# Side chain choices for a minibinder against a STAS/SEC14 domain protein

The target is a STAS/SEC14 domain-containing protein from Alphaproteobacteria: MLQTAHDPDTDGRVVFELQEDGILVVRYTGDITLDLTEKSGDILLQHIAAGIRRILFDVAGCTPVFTPVSVLDEVRRIGRAAGKEARFCYLAPENMFTRHFMLIEAAAFNDGINVKFLADENEAKAWLIGD

The starting binder has 80 residues: SMTPEEKRKFVESFKIIMNRLKGLFKEVKAEGDEDYVVDIKKIIRWLKKRLLAVMAQGLSDDVGAIAEQVLKDMNEVLNQ

Computed backbone of the complex, before any changes:
């Protein structure tokens, strides 16, 4: 299943693809605003409600245009809905978003959410599935 | 609900994460990024609430000592 969310004021775009292996791939490109993050979060919650528990966030092609506090609230909202059985992997080149990822890691740890940060898509998918 | 070994791993993970946040806090405070300072403190308040809840369930003496040191580090950052 392929869904898209757009920001009317920037080039920001989020594309959702549920793959045959059961991984939901969420690809971010362009300038990602808070409004777009909230819209994509609602779509993500629909997939979680339908039983999806393996999510790959591809953030290599995006630039966040928001404060970390607002994203952390969204991360907690999504993680709590998905629960401790879920696995989330952020896919980005090494050293990209290092500070952002430290805050996400702390928030996820606090809520008992399984999060990993990797630079290789095949490795990310292997971890998401349990290989 | 948590086993003693699960509590130990949880508290040891708190220590690792708090050490990283202390380092980040020092950097962003030196840079003068006050919004980021506020963000780090918010996360530490969330962690503190969770750590206190785990401590209230009872910890062995050695795990409790680790938790108390982590809590001290949290309070030190929050008071800056």
């Amino acid at each position: 299943m392929l869904q898209t969310a757009h920001d009317p004021d920037t080039d920001g775009r989020v594309v959702f693809e549920l793959q045959e292996d059961g991984i939901l791939v969420v690809r971010y490109t362009g300038d990602i605003t808070l409004d777009l993050t909230e819209k994509s979060g609602d779509i993500l919650l629909q997939h979680i409600a339908a039983g999806i528990r393996r999510i790959l966030f591809d953030v290599a092609g995006c630039t966040p245009v928001f404060t970390p506090v607002s994203v952390l609230d969204e991360v907690r909202r999504i993680g709590r809905a998905a629960g401790k059985e879920a696995r989330f992997c952020y896919l980005a080149p090494e050293n990209m978003f290092t500070r952002h990822f430290m805050l996400i890691e702390a928030a996820a740890f606090n809520d008992g959410i399984n999060v990993k940060f990797l630079a290789d898509e095949n490795e990310a998918k292997a971890w998401l599935i349990g290989d | 609900s948590m086993t003693p070994e699960e509590k130990r791993k949880f508290v040891e993970s708190f220590k690792i994460i708090m050490n990283r946040l202390k380092g980040l806090f020092k950097e962003v405070k030196a840079e003068g990024d006050e919004d980021y300072v506020v963000d780090i403190k918010k996360i530490i308040r969330w962690l503190k609430k969770r750590l206190l809840a785990v401590m209230a369930q009872g910890l062995s003496d050695d795990v409790g000592a680790i938790a108390e040191q982590v809590l001290k580090d949290m309070n030190e950052v929050l008071n800056q």

The site consists mainly of two helical stretches of the target, Pro68 to Arg76 and Arg99 to Asp111. Binder helix 1 runs along the second stretch, from target Phe109 past Glu105 to Arg99, while binder helix 2 touches both stretches.

All structures and outcomes here are computed, and none has been confirmed by experiment. Mutations are always in the binder, and each variant is compared with the parent, meaning the best design up to that point.

## Contacts along both binder helices

For p.Leu24Ile, the computed result is weaker binding to the target. Binder Leu24 rests against target Arg99, Met102 and Leu103, whereas the isoleucine variant cannot be placed reliably. Branching next to the backbone may be awkward in this helix, but there are no trustworthy new contacts to check that against.

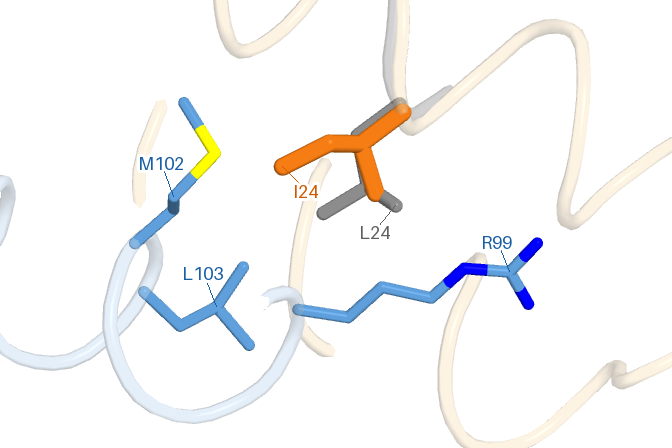
The p.Leu24Ile site with target Arg99, Met102 and Leu103, showing the old side chain in gray, the new one in orange and target residues in blue. Each close-up shows one of several predicted models, with close polar atoms joined by dashes; some don't hold up in repeat predictions, and the text doesn't count them.

In the p.Trp46Glu variant, predicted binding is preserved. Binder Trp46 lies against target Leu72 and Arg76, and glutamate replaces that packing with a salt bridge to Arg76. The charge pair may roughly compensate for the missing ring. The parent keeps tryptophan.

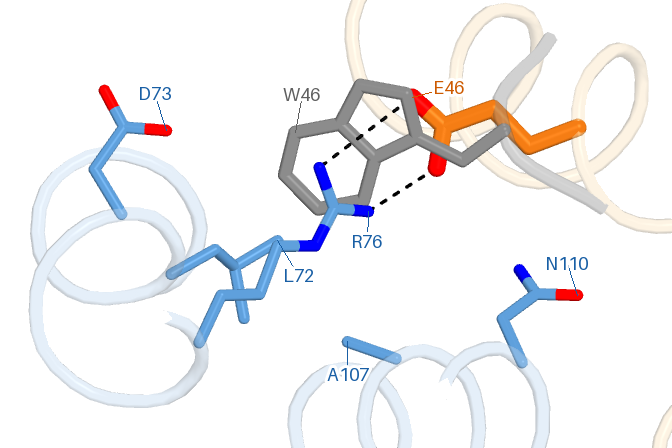
Mutation p.Trp46Glu among target Leu72, Asp73, Arg76, Ala107 and Asn110.

If the binder acquires p.Arg20Lys, the complex is expected to be more stable. Both side chains form a salt bridge with target Glu105, and with lysine present, binder Ile17 also reaches Glu105. The smaller charged group may let helix 1 settle closer. This variant becomes the parent.

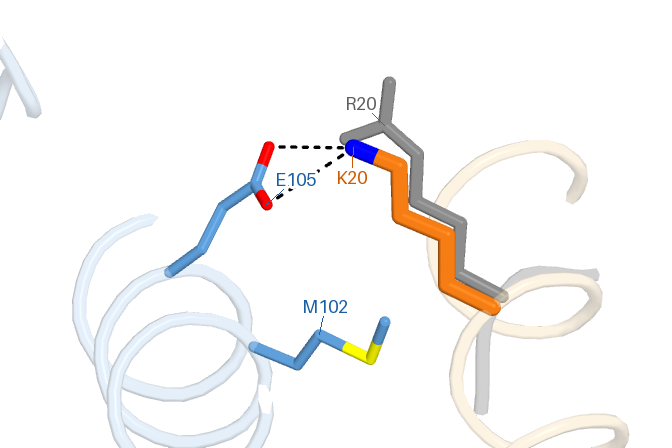
Mutation p.Arg20Lys beside target Met102 and Glu105.

Weaker binding is computed for p.Leu47Ile. Binder Leu47 touches target Phe109 and Asn110, but isoleucine keeps only Asn110. Binder Trp46 and Arg50 gain packing around that asparagine, while binder Asp39 loses its hydrogen bond to target Val69 and binder Lys42 its salt bridge to target Asp73. This suggests that moving the branch point shifts helix 2, and leucine stays.

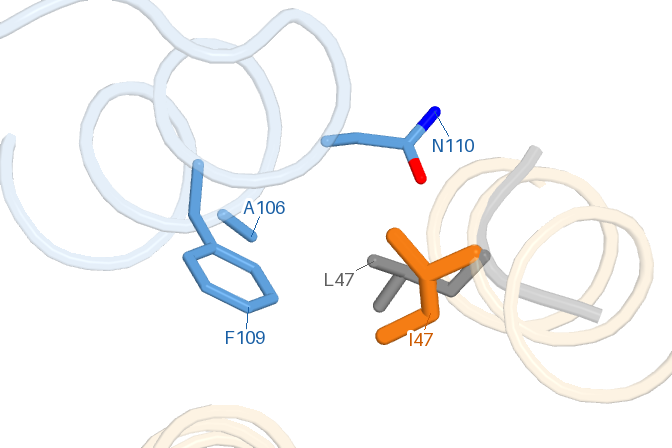
Mutation p.Leu47Ile with target Ala106, Phe109 and Asn110.

With p.Lys20Tyr, predicted binding is greatly diminished. Binder Lys20 pairs with target Glu105, and the tyrosine variant yields no dependable binding geometry. A bulky neutral ring cannot form that salt bridge, which is a plausible reason for the loss. Lysine is retained.

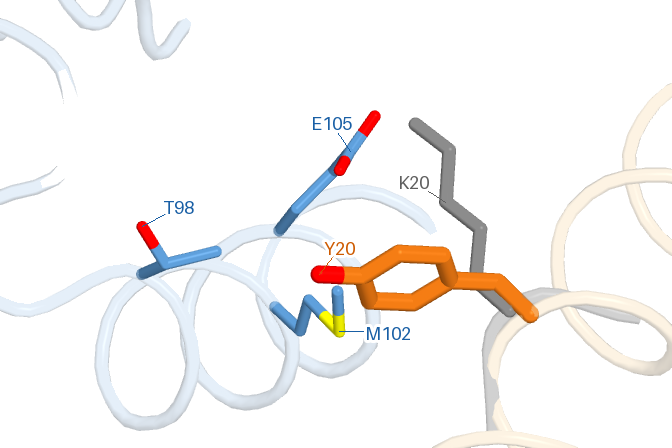
Variant p.Lys20Tyr laid onto the parent's pose, near target Thr98, Met102 and Glu105.

## The binding face of helix 2

Should the binder take on p.Ile43Phe, the modelled complex is far less stable. Binder Ile43 sits against a hydrophobic part of the target around Leu72, and with phenylalanine the binder's placement becomes uncertain. Both residues are nonpolar, so the likely problem is a ring too large for the space. Isoleucine stays.

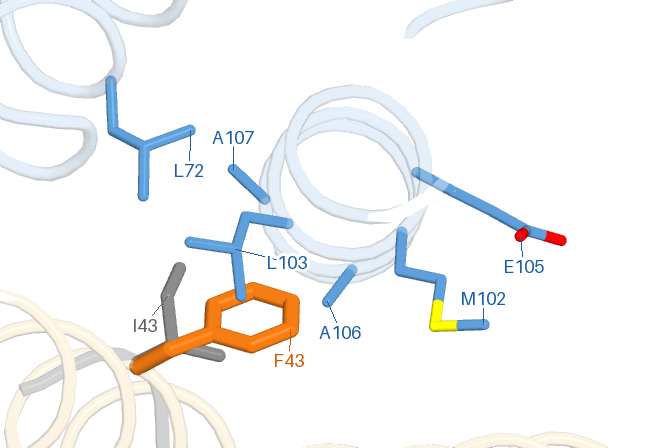
Variant p.Ile43Phe superimposed on the parent's pose, with target Leu72, Leu103, Ala106 and Ala107.

The calculation for p.Arg50Pro gives weaker binding. Binder Arg50 hydrogen bonds to the backbone of target Asn110, which proline only grazes. Binder Lys42 also loses its salt bridge, and binder Trp46 loses target Leu72. Proline lacks the backbone NH that a helix uses, so it probably disturbs helix 2 beyond its own position. The mutation is dropped.

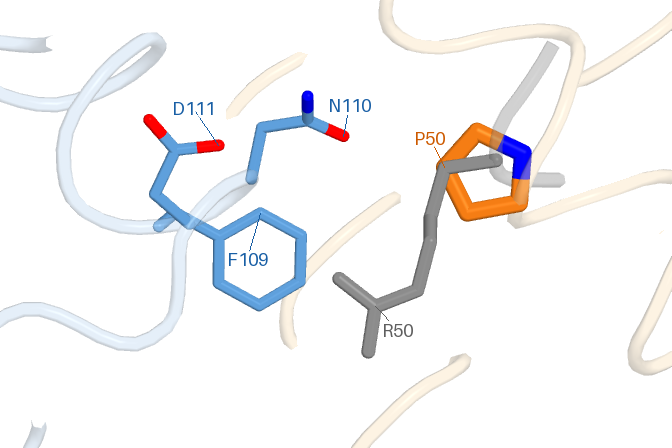
Mutation p.Arg50Pro next to target Phe109, Asn110 and Asp111.

The p.Ile40Asp variant has sharply diminished predicted binding. Binder Ile40 makes only glancing contact with target Leu103, yet the aspartate variant has no reliable docked arrangement. Direct contacts explain little here. Isoleucine may support the binder's own fold, or a charge may be costly so near a hydrophobic surface. The parent is unchanged.

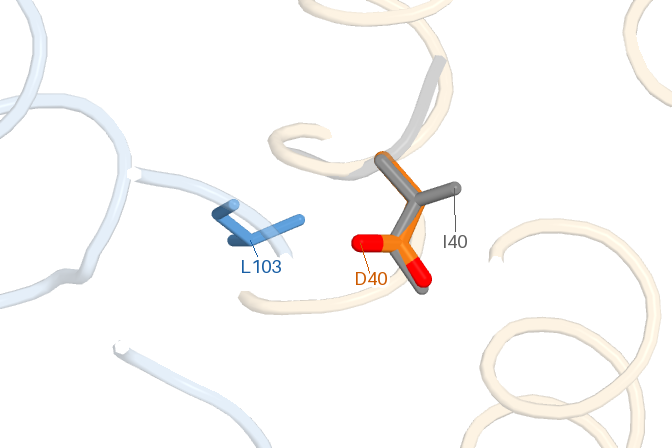
Variant p.Ile40Asp overlaid on the parent's pose, beside target Leu103.

Given p.Lys42Phe, the complex is expected to be much less stable. Binder Lys42 touches target Val69 and forms a salt bridge with Asp73. Phenylalanine contacts Val69 and Leu72 but cannot pair with the acid. Binder Asp39 also loses its hydrogen bond, and binder Leu47 leaves target Phe109. The added hydrophobic surface apparently cannot offset these losses, so lysine remains.

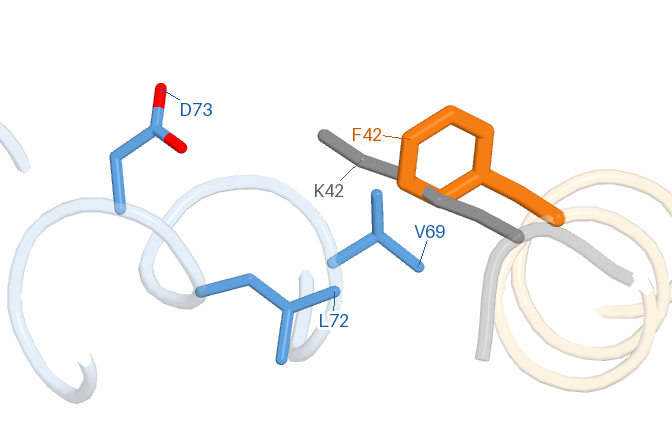
Mutation p.Lys42Phe facing target Val69, Leu72 and Asp73.

## Around target Pro68 and Arg99

Tighter binding is computed for p.Tyr36Trp. Binder Tyr36 contacts target Pro68, Arg99 and Leu103 and hydrogen bonds to the Arg99 backbone. Tryptophan gives up that bond, keeps the packing and adds target His100, although binder Leu24 loses Leu103. The broader ring seems to be worth more than the hydroxyl, and this variant becomes the parent.

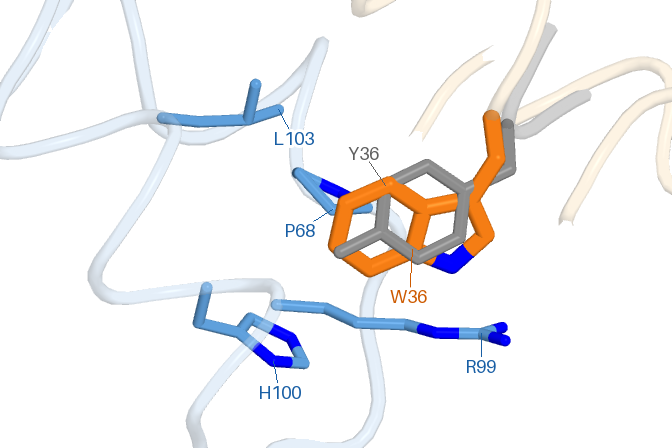
Mutation p.Tyr36Trp amid target Pro68, Arg99, His100 and Leu103.

With p.Asp39Ala, predicted binding is greatly enhanced. Binder Asp39 lies against target Pro68 and Val69 and hydrogen bonds to the Val69 backbone. Alanine keeps the packing without the bond, and binder Asp35 now reaches Pro68. Stripping water from a carboxylate beside these nonpolar residues may cost more than the bond returns, and alanine also favors helix formation. The mutation is carried forward.

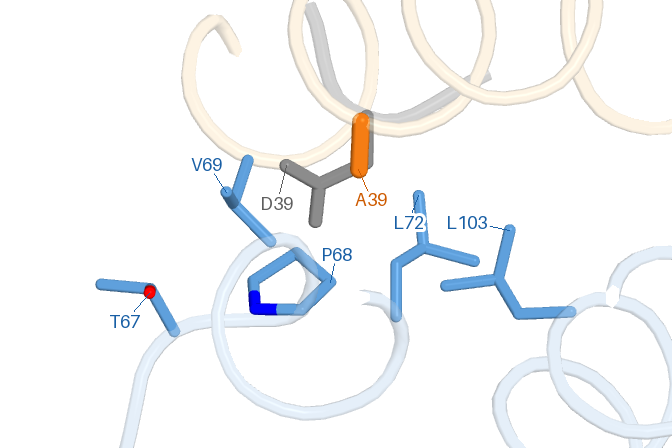
Mutation p.Asp39Ala with target Thr67, Pro68, Val69, Leu72 and Leu103.

If this parent acquires p.Leu24Asp, the modelled complex is about as stable as before. Binder Leu24 leans on target Arg99 and Met102, which aspartate hardly reaches. Binder Lys20 picks up Met102 and binder Val28 picks up Arg99, perhaps compensating. The contacts do not explain why isoleucine fares worse, and those variants have different parents. Leucine is kept.

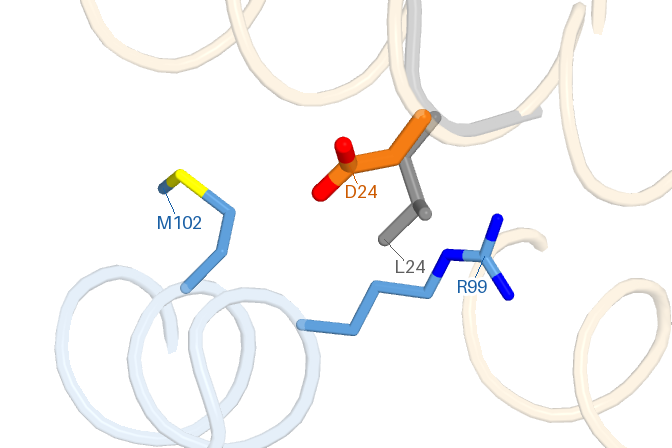
Mutation p.Leu24Asp near target Arg99 and Met102.

For p.Trp36Leu, the prediction is weaker binding. Binder Trp36 spans target Pro68, Arg99, His100 and Leu103, while leucine reaches only Pro68, and binder Asp35 loses its contact with that proline. Together with the tyrosine comparison, this suggests that the position rewards a ring wide enough to bridge both target helices. Tryptophan stays.

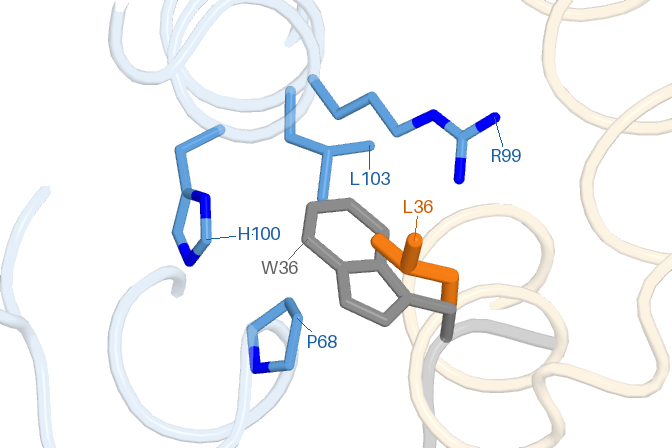
Mutation p.Trp36Leu against target Pro68, Arg99, His100 and Leu103.

## Around target Phe109, Asn110 and Arg76

The p.Phe14Leu variant preserves predicted binding. Binder Phe14 and its leucine replacement both meet target Phe109, so a nonpolar contact appears sufficient without a second aromatic ring. The parent retains phenylalanine.

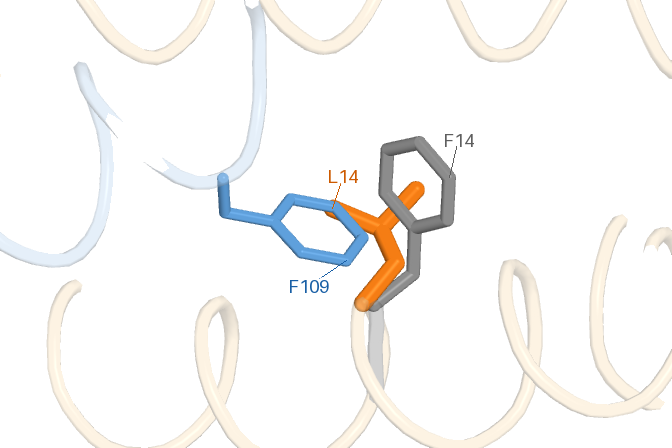
Mutation p.Phe14Leu beside target Phe109.

With p.Arg50Gln in the binder, the complex is expected to be about equally stable. Arginine's hydrogen bond to the backbone of target Asn110 gives way to a marginal contact. That bond therefore seems dispensable, which supports helix disruption as the explanation for proline's effect. Arginine stays.

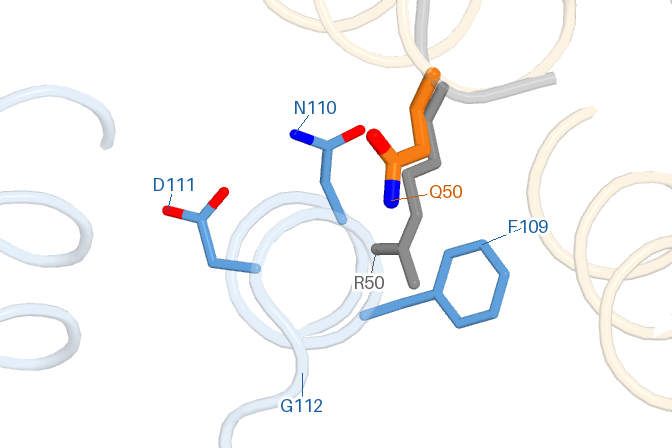
Mutation p.Arg50Gln with target Phe109, Asn110, Asp111 and Gly112.

Computed binding is essentially unaltered by p.Trp46Leu. Leucine keeps tryptophan's contact with target Arg76 but loses Leu72, while new packing elsewhere includes binder Leu21 on target Ala106 and binder Ile43 on target Leu103. As with glutamate, the large ring looks replaceable, though the mutation is not adopted.

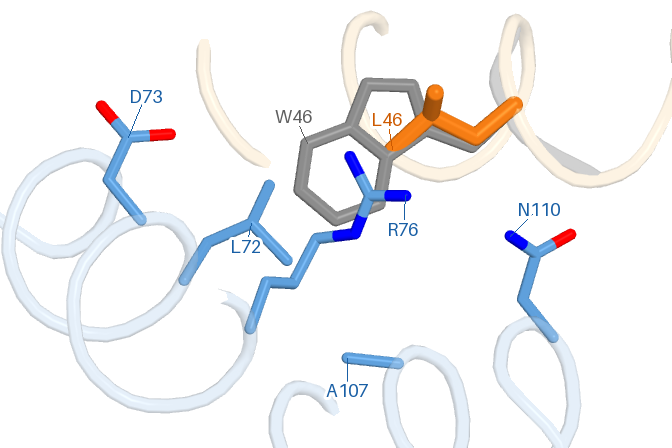
Mutation p.Trp46Leu among target Leu72, Asp73, Arg76, Ala107 and Asn110.

In the p.Ser13Tyr variant, modelled binding is maintained. Binder Ser13 touches target Phe109, and tyrosine does the same while adding a hydrogen bond to target Glu105. Competition from water may leave that bond with little net value. Serine remains.

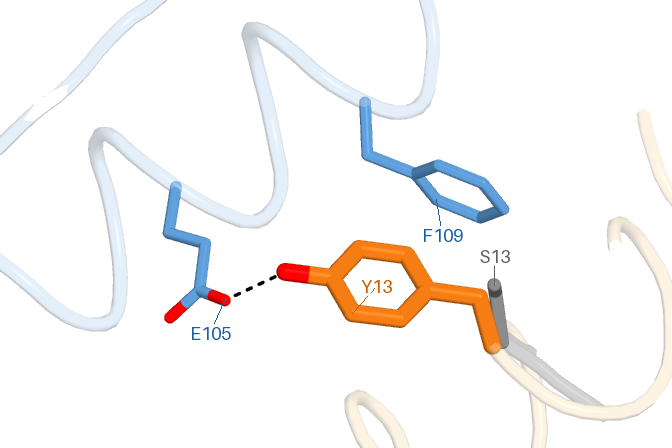
Mutation p.Ser13Tyr alongside target Glu105 and Phe109.

Assuming the binder gains p.Arg50His, the predicted complex is about as stable as the parent's. Like arginine, histidine hydrogen bonds to the backbone of target Asn110, and it adds packing and further hydrogen bonding to that residue. These contacts bring no evident benefit, so the parent stands.

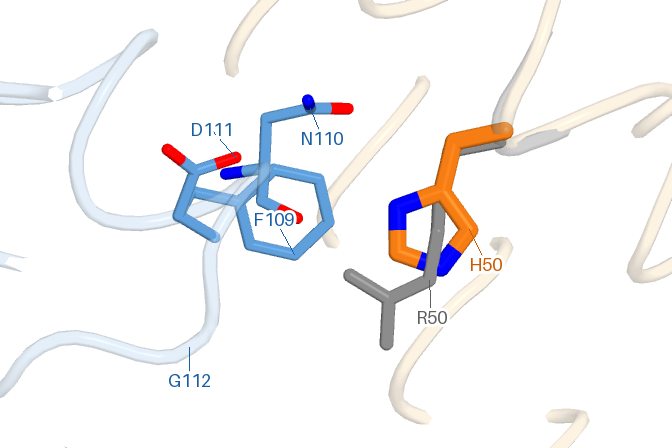
Mutation p.Arg50His next to target Phe109, Asn110, Asp111 and Gly112.

## The interface as a whole

The best design carries p.Arg20Lys, p.Tyr36Trp and p.Asp39Ala. Its interface is modelled with confidence, and its predicted binding is far better than that of the starting binder.

Its sequence is: SMTPEEKRKFVESFKIIMNKLKGLFKEVKAEGDEDWVVAIKKIIRWLKKRLLAVMAQGLSDDVGAIAEQVLKDMNEVLNQ

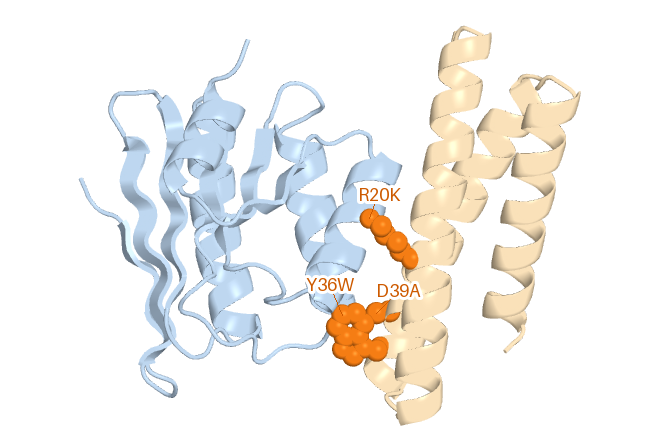
The whole final complex, with the target in pale blue, the binder in pale orange and side chains that differ from the start as orange spheres.

The predictions favor a closely fitted, mostly nonpolar face on binder helix 2. That means a broad aromatic ring at position 36 to span target Pro68 and His100, and a small uncharged residue at 39 against target Pro68 and Val69. Shape matters further along too, with isoleucine preferred over phenylalanine at binder 43 and leucine over isoleucine at 47. Beside this packing, they favor lysine at binder positions 20 and 42, paired with target Glu105 and Asp73 respectively.

Binder positions 13, 14, 46 and 50 allow more freedom, and several substitutions there gain or lose contacts with little predicted effect. Position 24 gives mixed evidence, so leucine is the cautious choice. Binder Phe10 and Ile17 cover target Phe109, and binder Glu27 and Glu31 pair with target Arg99, but no variant tests their importance.

The binder changes to avoid, on these predictions, are aromatic rings in place of either paired lysine, a bulky ring at 43, aspartate at 39 or 40, a smaller side chain at 36, isoleucine at 24 or 47, and proline at 50.